Substitutions in a minibinder against an ArpU family regulator

The target is a phage transcriptional regulator of the ArpU family, from Lactobacillus.

Target sequence: MERKDVNEFLKKDFWGYMYDGGIHPGKLTGASFDLAPSGHSNINTTEKSYVEILSKAERAEYLALTILRAIKECTNLTYHGKHRAILEAYYIENLNNSQVRLKVGMTDAEYKPAKKAALIEFIKRYDYWREARDCPELPELFYPQKTKKHPKAIEK

Starting binder, 77 residues: MEELLNYLIENAPTEQAKILAEALKEALEKGDERAVRVLFRVLDYKADVFLENGDEEEKAWAKVFKELLKEWEKMVQ

The two are predicted to dock like this:
Amino acid sequence: MERKDVNEFLKKDFWGYMYDGGIHPGKLTGASFDLAPSGHSNINTTEKSYVEILSKAERAEYLALTILRAIKECTNLTYHGKHRAILEAYYIENLNNSQVRLKVGMTDAEYKPAKKAALIEFIKRYDYWREARDCPELPELFYPQKTKKHPKAIEK
Amino acid sequence: MEELLNYLIENAPTEQAKILAEALKEALEKGDERAVRVLFRVLDYKADVFLENGDEEEKAWAKVFKELLKEWEKMVQ
């Protein structure tokens, strides 16, 4: 099973990569940030345990910044639902849904569809960057449909 | 700086922290400035997690790390 729930991924796997790469996204929201990796090492020499450790940390940073780029490139236009603002507030700032809704200035009726649309846009941008930056470690993501049911169609 | 670094290695609360502190010491000895910056950044996040969620040993270790970081920042200014 290669696919992962996008909500689970953003709450857990994303933070794992950030932890391993030393990138705290809470310190980066709202500020200019260069999303290019600080560097990478692929040197495989016999002398260096710290070079291998450095290479692993830099790879984790690279993966984390790839995910963060997908978030930062989501639309933030008011009438398109402020997708980036929702994602940053919910998954990076760890605000609950009520707090995010108030922060982005939406009613409950507006917010729920906007958050769903934000996650769907994120998956599309994530898929693009995962391929473009050659990140085979990153899983395919899906938006779960488990709330989709047909209570009026129970004739089976 | 070396005293604090040796303390961090000898008293690391996790194997990962020990490995990273050892790598930092080696990078400092070799003058590998890029490696030093990366390793300080990685350890700084782990120290923040220890300070927020760690037990008393982990918090104490993280405070010593923060002292090392401050010394390093003074030296590179």

Every structure here is predicted, and every statement about binding is computed from those structures rather than measured.

Trial 1. With p.Leu20Tyr, the binder is predicted to bind more tightly. Leu20, in its second helix, only grazes target Ile53, whereas the larger tyrosine rests against it, probably covering more hydrophobic surface. Binder Asp44 also gains a salt bridge to target Lys27. This variant becomes the current lead.

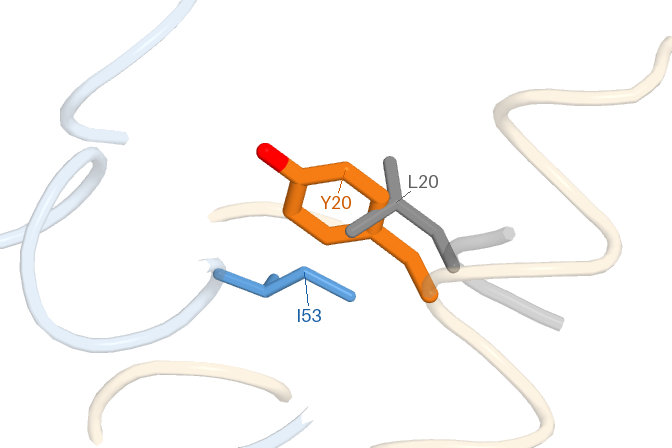
Close-up of p.Leu20Tyr by target Ile53, with the old side chain gray, the new one orange and target residues blue. Dashes in these pictures mark polar contacts in a single prediction; some don't hold up in repeat predictions, and the text doesn't count them.

Trial 2. The pair p.Ala23Ser and p.Ala27Lys is predicted to be very harmful. Both binder alanines lie against target Tyr50, and Ala23 also meets Ile53. The variant cannot be placed reliably on the target. A hydroxyl or a long charged chain may fit poorly in this close, nonpolar contact, though their effects cannot be separated.

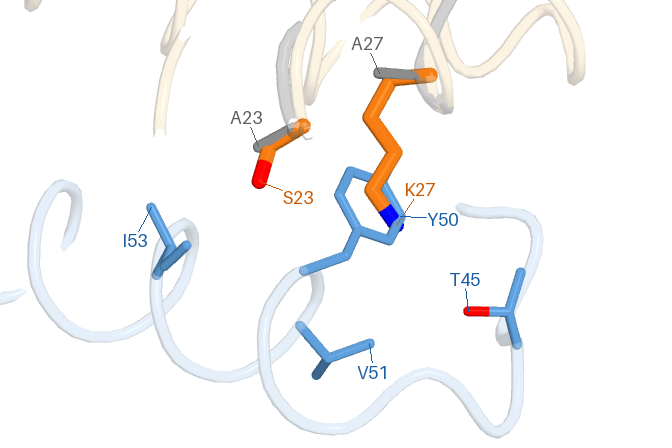
Close-up of p.Ala23Ser and p.Ala27Lys laid onto the earlier design's pose, with target Thr45, Tyr50, Val51 and Ile53.

Trial 3. Combining p.Asp44Trp and p.Tyr45Trp in the third helix makes binding less likely, by the model. Binder Trp44 still touches target Lys27 but cannot form the salt bridge. Trp45 keeps the tyrosine's contacts with target Met18, Tyr19, Ile23 and His24, gives up Gly22, and reaches Trp15 and Pro25. Binder Val42 loses target Gly21. The missing charge pair could outweigh any added packing.

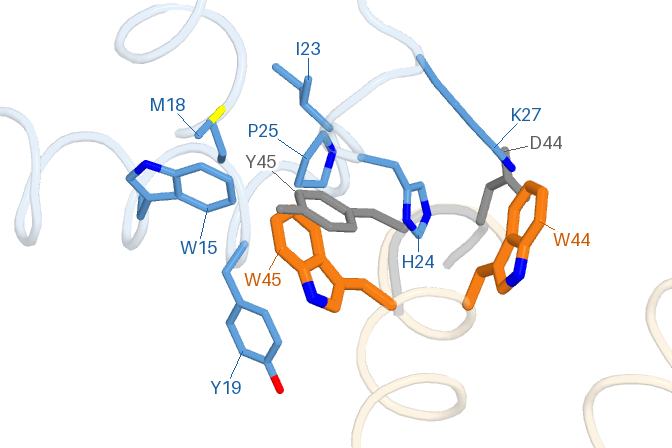
Close-up of p.Asp44Trp and p.Tyr45Trp with target Trp15, Met18, Tyr19, Ile23, His24, Pro25 and Lys27.

Trial 4. The p.Arg41Glu variant is predicted to bind far more weakly. Binder Arg41 donates hydrogen bonds to the backbone of target Gly21 and Gly22 and forms a salt bridge with Glu61. Glutamate cannot donate those bonds and would put a negative charge near Glu61, which may be why no dependable binding arrangement emerges.

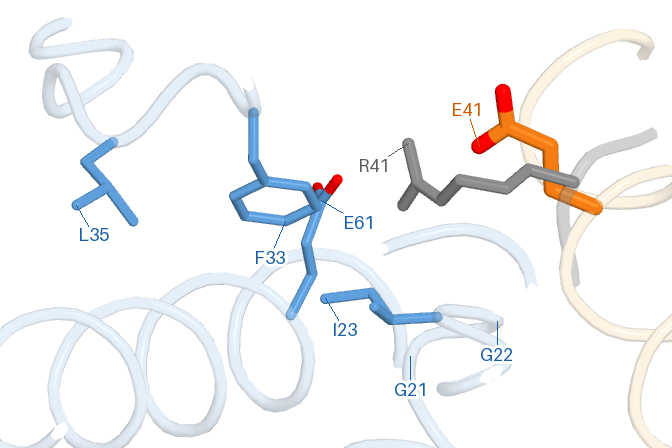
Close-up of p.Arg41Glu with target residues including Gly21, Gly22 and Glu61.

Trial 5. Another charge reversal, p.Asp32Lys, is predicted to be harmful. Asp32, in the loop between the binder's second and third helices, hydrogen-bonds to target Tyr50. Lysine merely leans on that residue, suggesting that a short hydrogen-bond acceptor suits this spot better than a long positive chain.

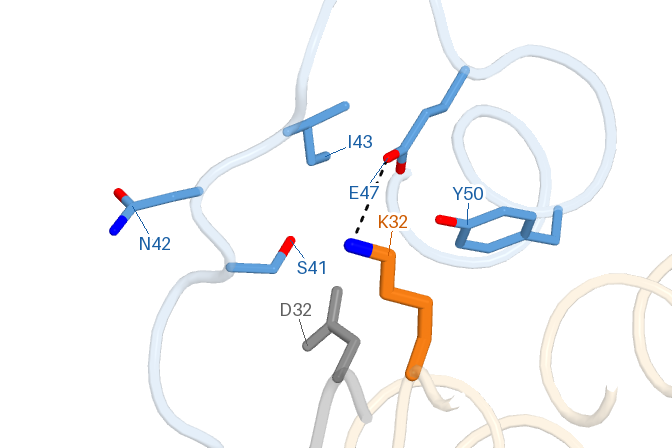
Close-up of p.Asp32Lys with target Ser41, Asn42, Ile43, Glu47 and Tyr50.

Trial 6. With p.Arg34Lys and p.Arg41Gln together, the design is much less likely to bind, by the model. The binder's arginines pair with target Glu58 and Glu61, respectively, and without them its position is uncertain. Lysine keeps the charge at 34, while glutamine removes it at 41. Trial 4 makes position 41 the likelier culprit, but neither substitution is tested alone.

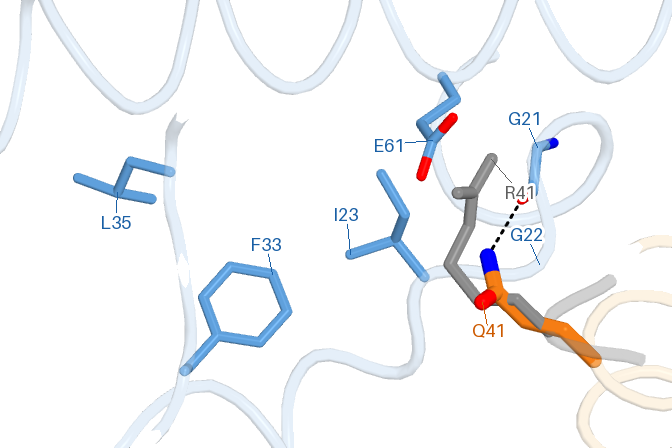
Close-up of p.Arg41Gln with target residues including Gly21, Gly22 and Glu61.

Trial 7. Predicted binding is far weaker with p.Val38Phe. Binder Val38, in the third helix, sits against target Leu54, and the variant yields no trustworthy complex. A rigid aromatic ring may simply be too bulky for the space between the helices.

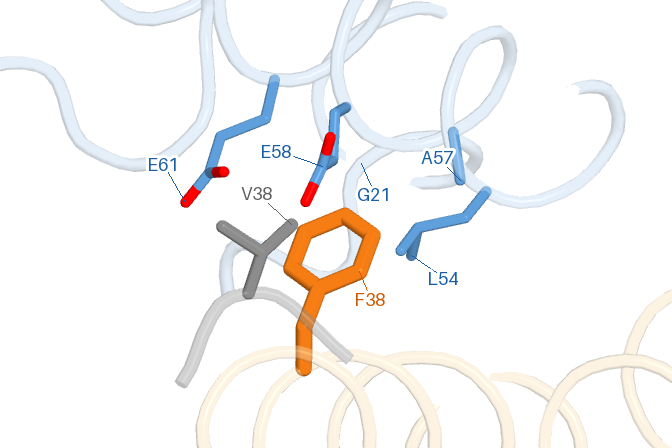
Close-up of p.Val38Phe with target Gly21, Leu54, Ala57, Glu58 and Glu61.

Trial 8. The substitution p.Arg41Asn is predicted to be harmful. Asparagine still touches target Gly22, but arginine's backbone hydrogen bonds and its salt bridge to Glu61 disappear. Binder Ala35 and Tyr45 lose target Tyr50 and Gly22, respectively, although binder Glu26 gains a hydrogen bond to target Thr45. Position 41 seems to need both reach and positive charge.

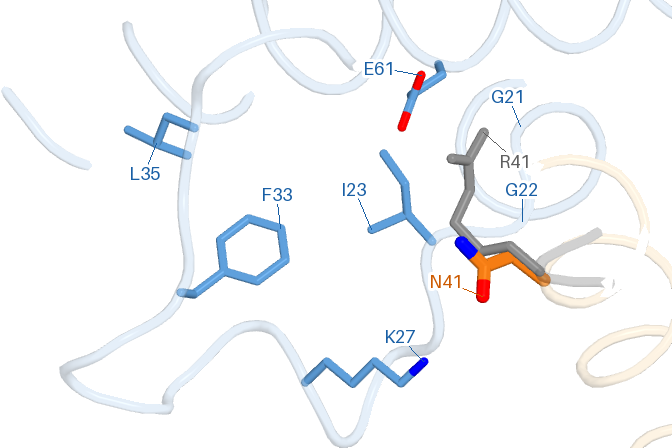
Close-up of p.Arg41Asn with target residues including Gly21, Gly22, Lys27 and Glu61.

Trial 9. Introducing p.Ile19Asp and p.Tyr45Glu leaves the design far less likely to bind, by the model. Binder Ile19 lies against target Ile53, and binder Tyr45 covers the patch from target Met18 to His24. With acids at both positions, no reliable placement is found. Losing the broad aromatic contact is a plausible cause, but Asp19 could contribute.

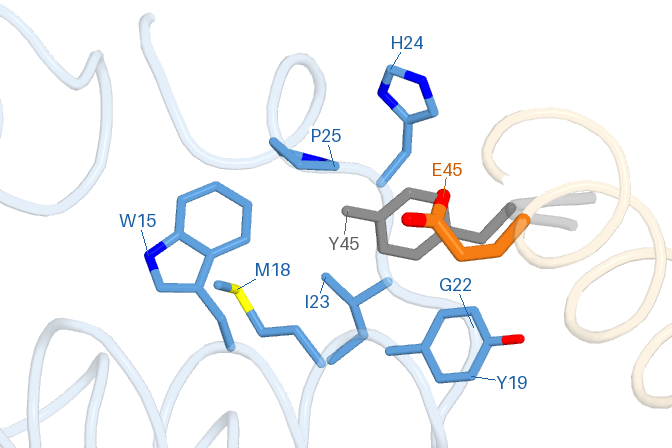
Close-up of p.Tyr45Glu with target Trp15, Met18, Tyr19, Gly22, Ile23, His24 and Pro25.

Trial 10. The p.Val38Leu variant is predicted to bind more tightly. Where valine touches target Leu54, leucine reaches Ala57 and Glu58 instead, while binder Ala35 loses target Tyr50. Read alongside trial 7, this suggests room for a somewhat longer, flexible side chain but not for a ring. Leu38 joins Tyr20 in the current lead.

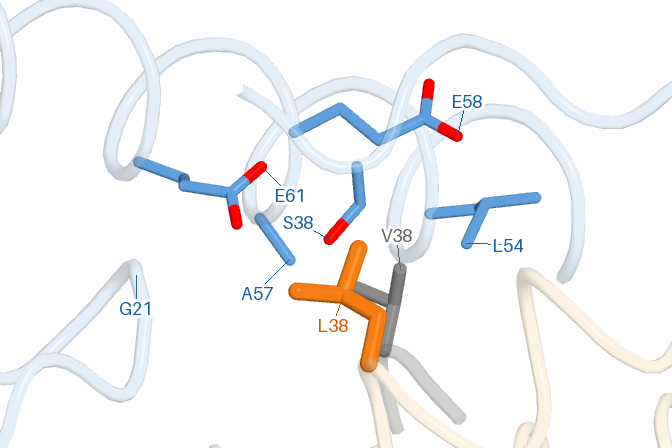
Close-up of p.Val38Leu with target residues including Leu54, Ala57 and Glu58.

Trial 11. Binding becomes less likely, by the model, with p.Asp32Arg. In the current lead, binder Asp32 hydrogen-bonds to target Ser41 and Tyr50 and touches Ile43. Arginine keeps Ile43 but trades those bonds for a backbone bond to target Asn42, and binder Lys30 loses target Tyr50. As in trial 5, a long positive chain appears to suit this loop poorly.

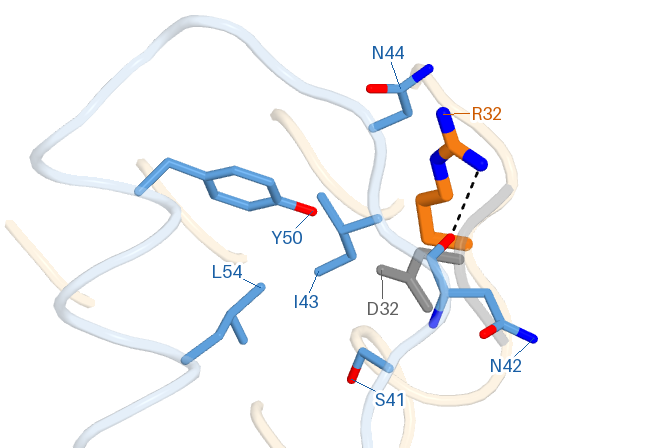
Close-up of p.Asp32Arg with target residues including Ser41, Asn42, Ile43 and Tyr50.

Trial 12. In the second helix, p.Glu26Val is predicted to be helpful. Binder Glu26 touches target Glu47 and Tyr50, bringing two negative charges close together. Valine keeps both contacts and presumably relieves the repulsion. Binder Ala23 gains contact with target Tyr50, while binder Asp32 loses its hydrogen bond to it, so that bond looks dispensable. Val26 is carried forward.

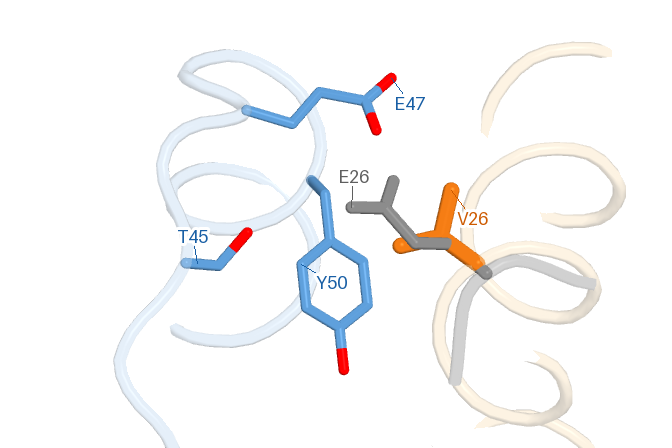
Close-up of p.Glu26Val with target Thr45, Glu47 and Tyr50.

Trial 13. With p.Lys46Tyr, the design is predicted to bind much more weakly. Binder Lys46 lies against target Tyr19, and the tyrosine variant has no well-defined position on the target. Ring bulk or lost charge could matter, but that modest contact does not explain so large an effect.

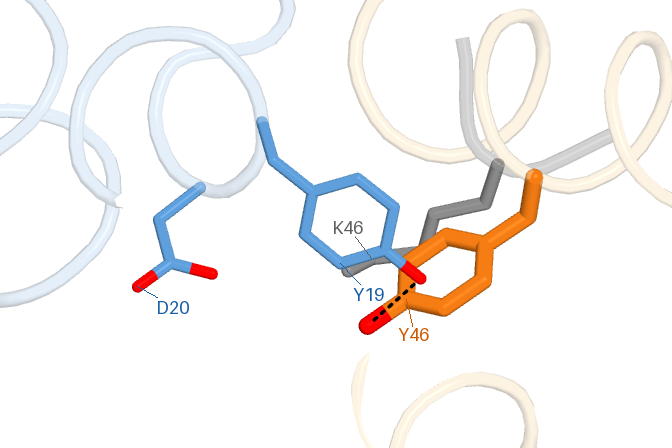
Close-up of p.Lys46Tyr with target Tyr19 and Asp20.

Trial 14. Together, p.Tyr45Trp and p.Lys46Asp are predicted to be very harmful. Binder Trp45 again reaches target Trp15 and leaves Gly22, while Asp46 touches and hydrogen-bonds to target Tyr19. However, binder Val42, Asp48 and Val49 lose target Gly22, His24 and Tyr19, respectively. Given trial 13, removing the lysine may be the problem, although the pair does not isolate it.

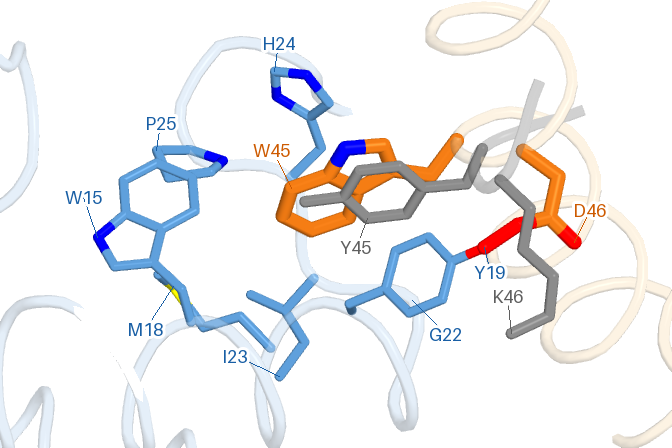
Close-up of p.Tyr45Trp and p.Lys46Asp with target residues including Trp15, Met18, Tyr19 and His24.

Trial 15. The p.Asp44Leu variant is less likely to bind, by the model. Leucine touches target Phe33 instead of pairing with Lys27, and the binder shifts. Binder Asp48 loses its own salt bridge to Lys27 and its contact with His24, and binder Lys30 leaves target Thr45. As trial 3 hints, a hydrophobic contact seems a poor exchange for this charge pair.

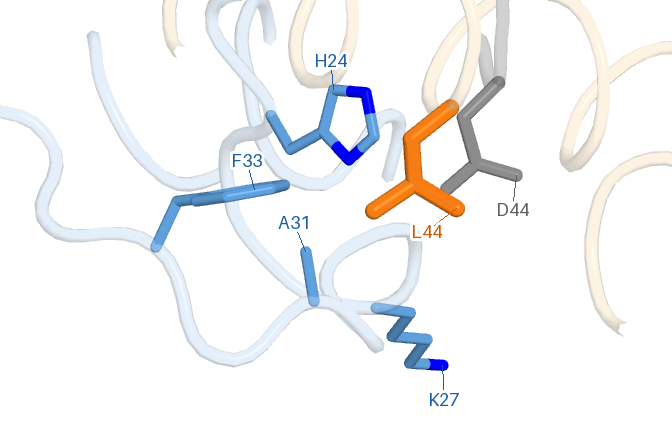
Close-up of p.Asp44Leu with target His24, Lys27, Ala31 and Phe33.

Trial 16. The combination of p.Ile19Glu and p.Tyr45Trp is predicted to bind more tightly. Binder Glu19 keeps the contact with target Ile53, perhaps through its methylene groups. Trp45 gives up target Gly22 but extends to Trp15 and Pro25, this time with binder Asp44 and Lys46 intact. Binder Lys30 gains a salt bridge to target Glu47 and leaves Thr45, while binder Asp32 and Asp48 lose target Ser41 and His24, respectively. Neither substitution can take sole credit, and both are kept.

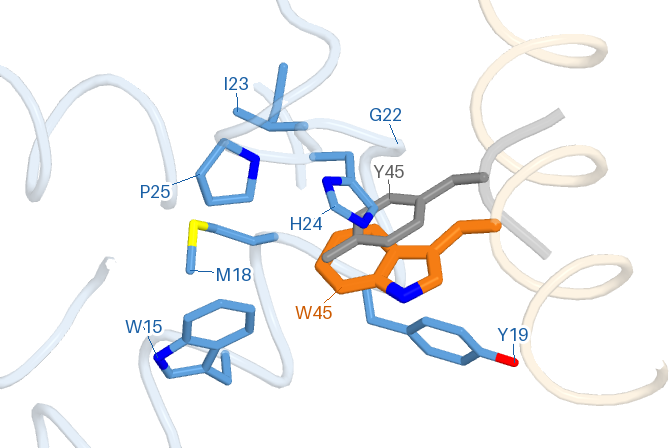
Close-up of p.Tyr45Trp with target Trp15, Met18, Tyr19, Gly22, Ile23, His24 and Pro25.

The best design overall carries p.Ile19Glu, p.Leu20Tyr, p.Glu26Val, p.Val38Leu and p.Tyr45Trp. It is predicted to bind far more tightly than the starting binder, and its interface is modelled with confidence.

Final sequence: MEELLNYLIENAPTEQAKEYAEALKVALEKGDERAVRLLFRVLDWKADVFLENGDEEEKAWAKVFKELLKEWEKMVQ

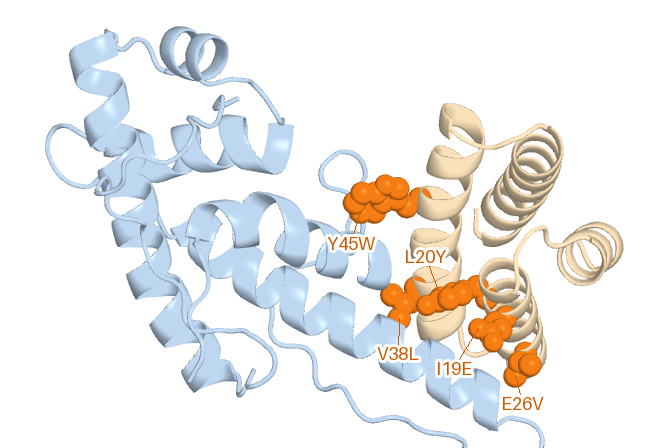
The whole final complex, with the target pale blue, the binder pale orange and side chains that differ from the start as orange spheres.

For this target, the predictions favor a binder whose second helix fits closely against target Tyr50 and Ile53, with tyrosine at binder position 20, small alanines at 23 and 27, and an uncharged valine at 26 beside target Glu47. On the third helix, they favor leucine at 38 and a large aromatic at 45 over the target patch around Met18, Tyr19 and His24.

The favored charges are binder Arg41 against the target's Gly21 and Gly22 backbone and Glu61, binder Asp44 and Asp48 against target Lys27, and binder Lys30 against target Glu47. Lysine is also worth keeping at 46, beside target Tyr19. By the model, the things to avoid are replacing Arg41, a ring at 38 or 46, a positive charge at 32, an acid at 26 and a hydrophobic residue at 44.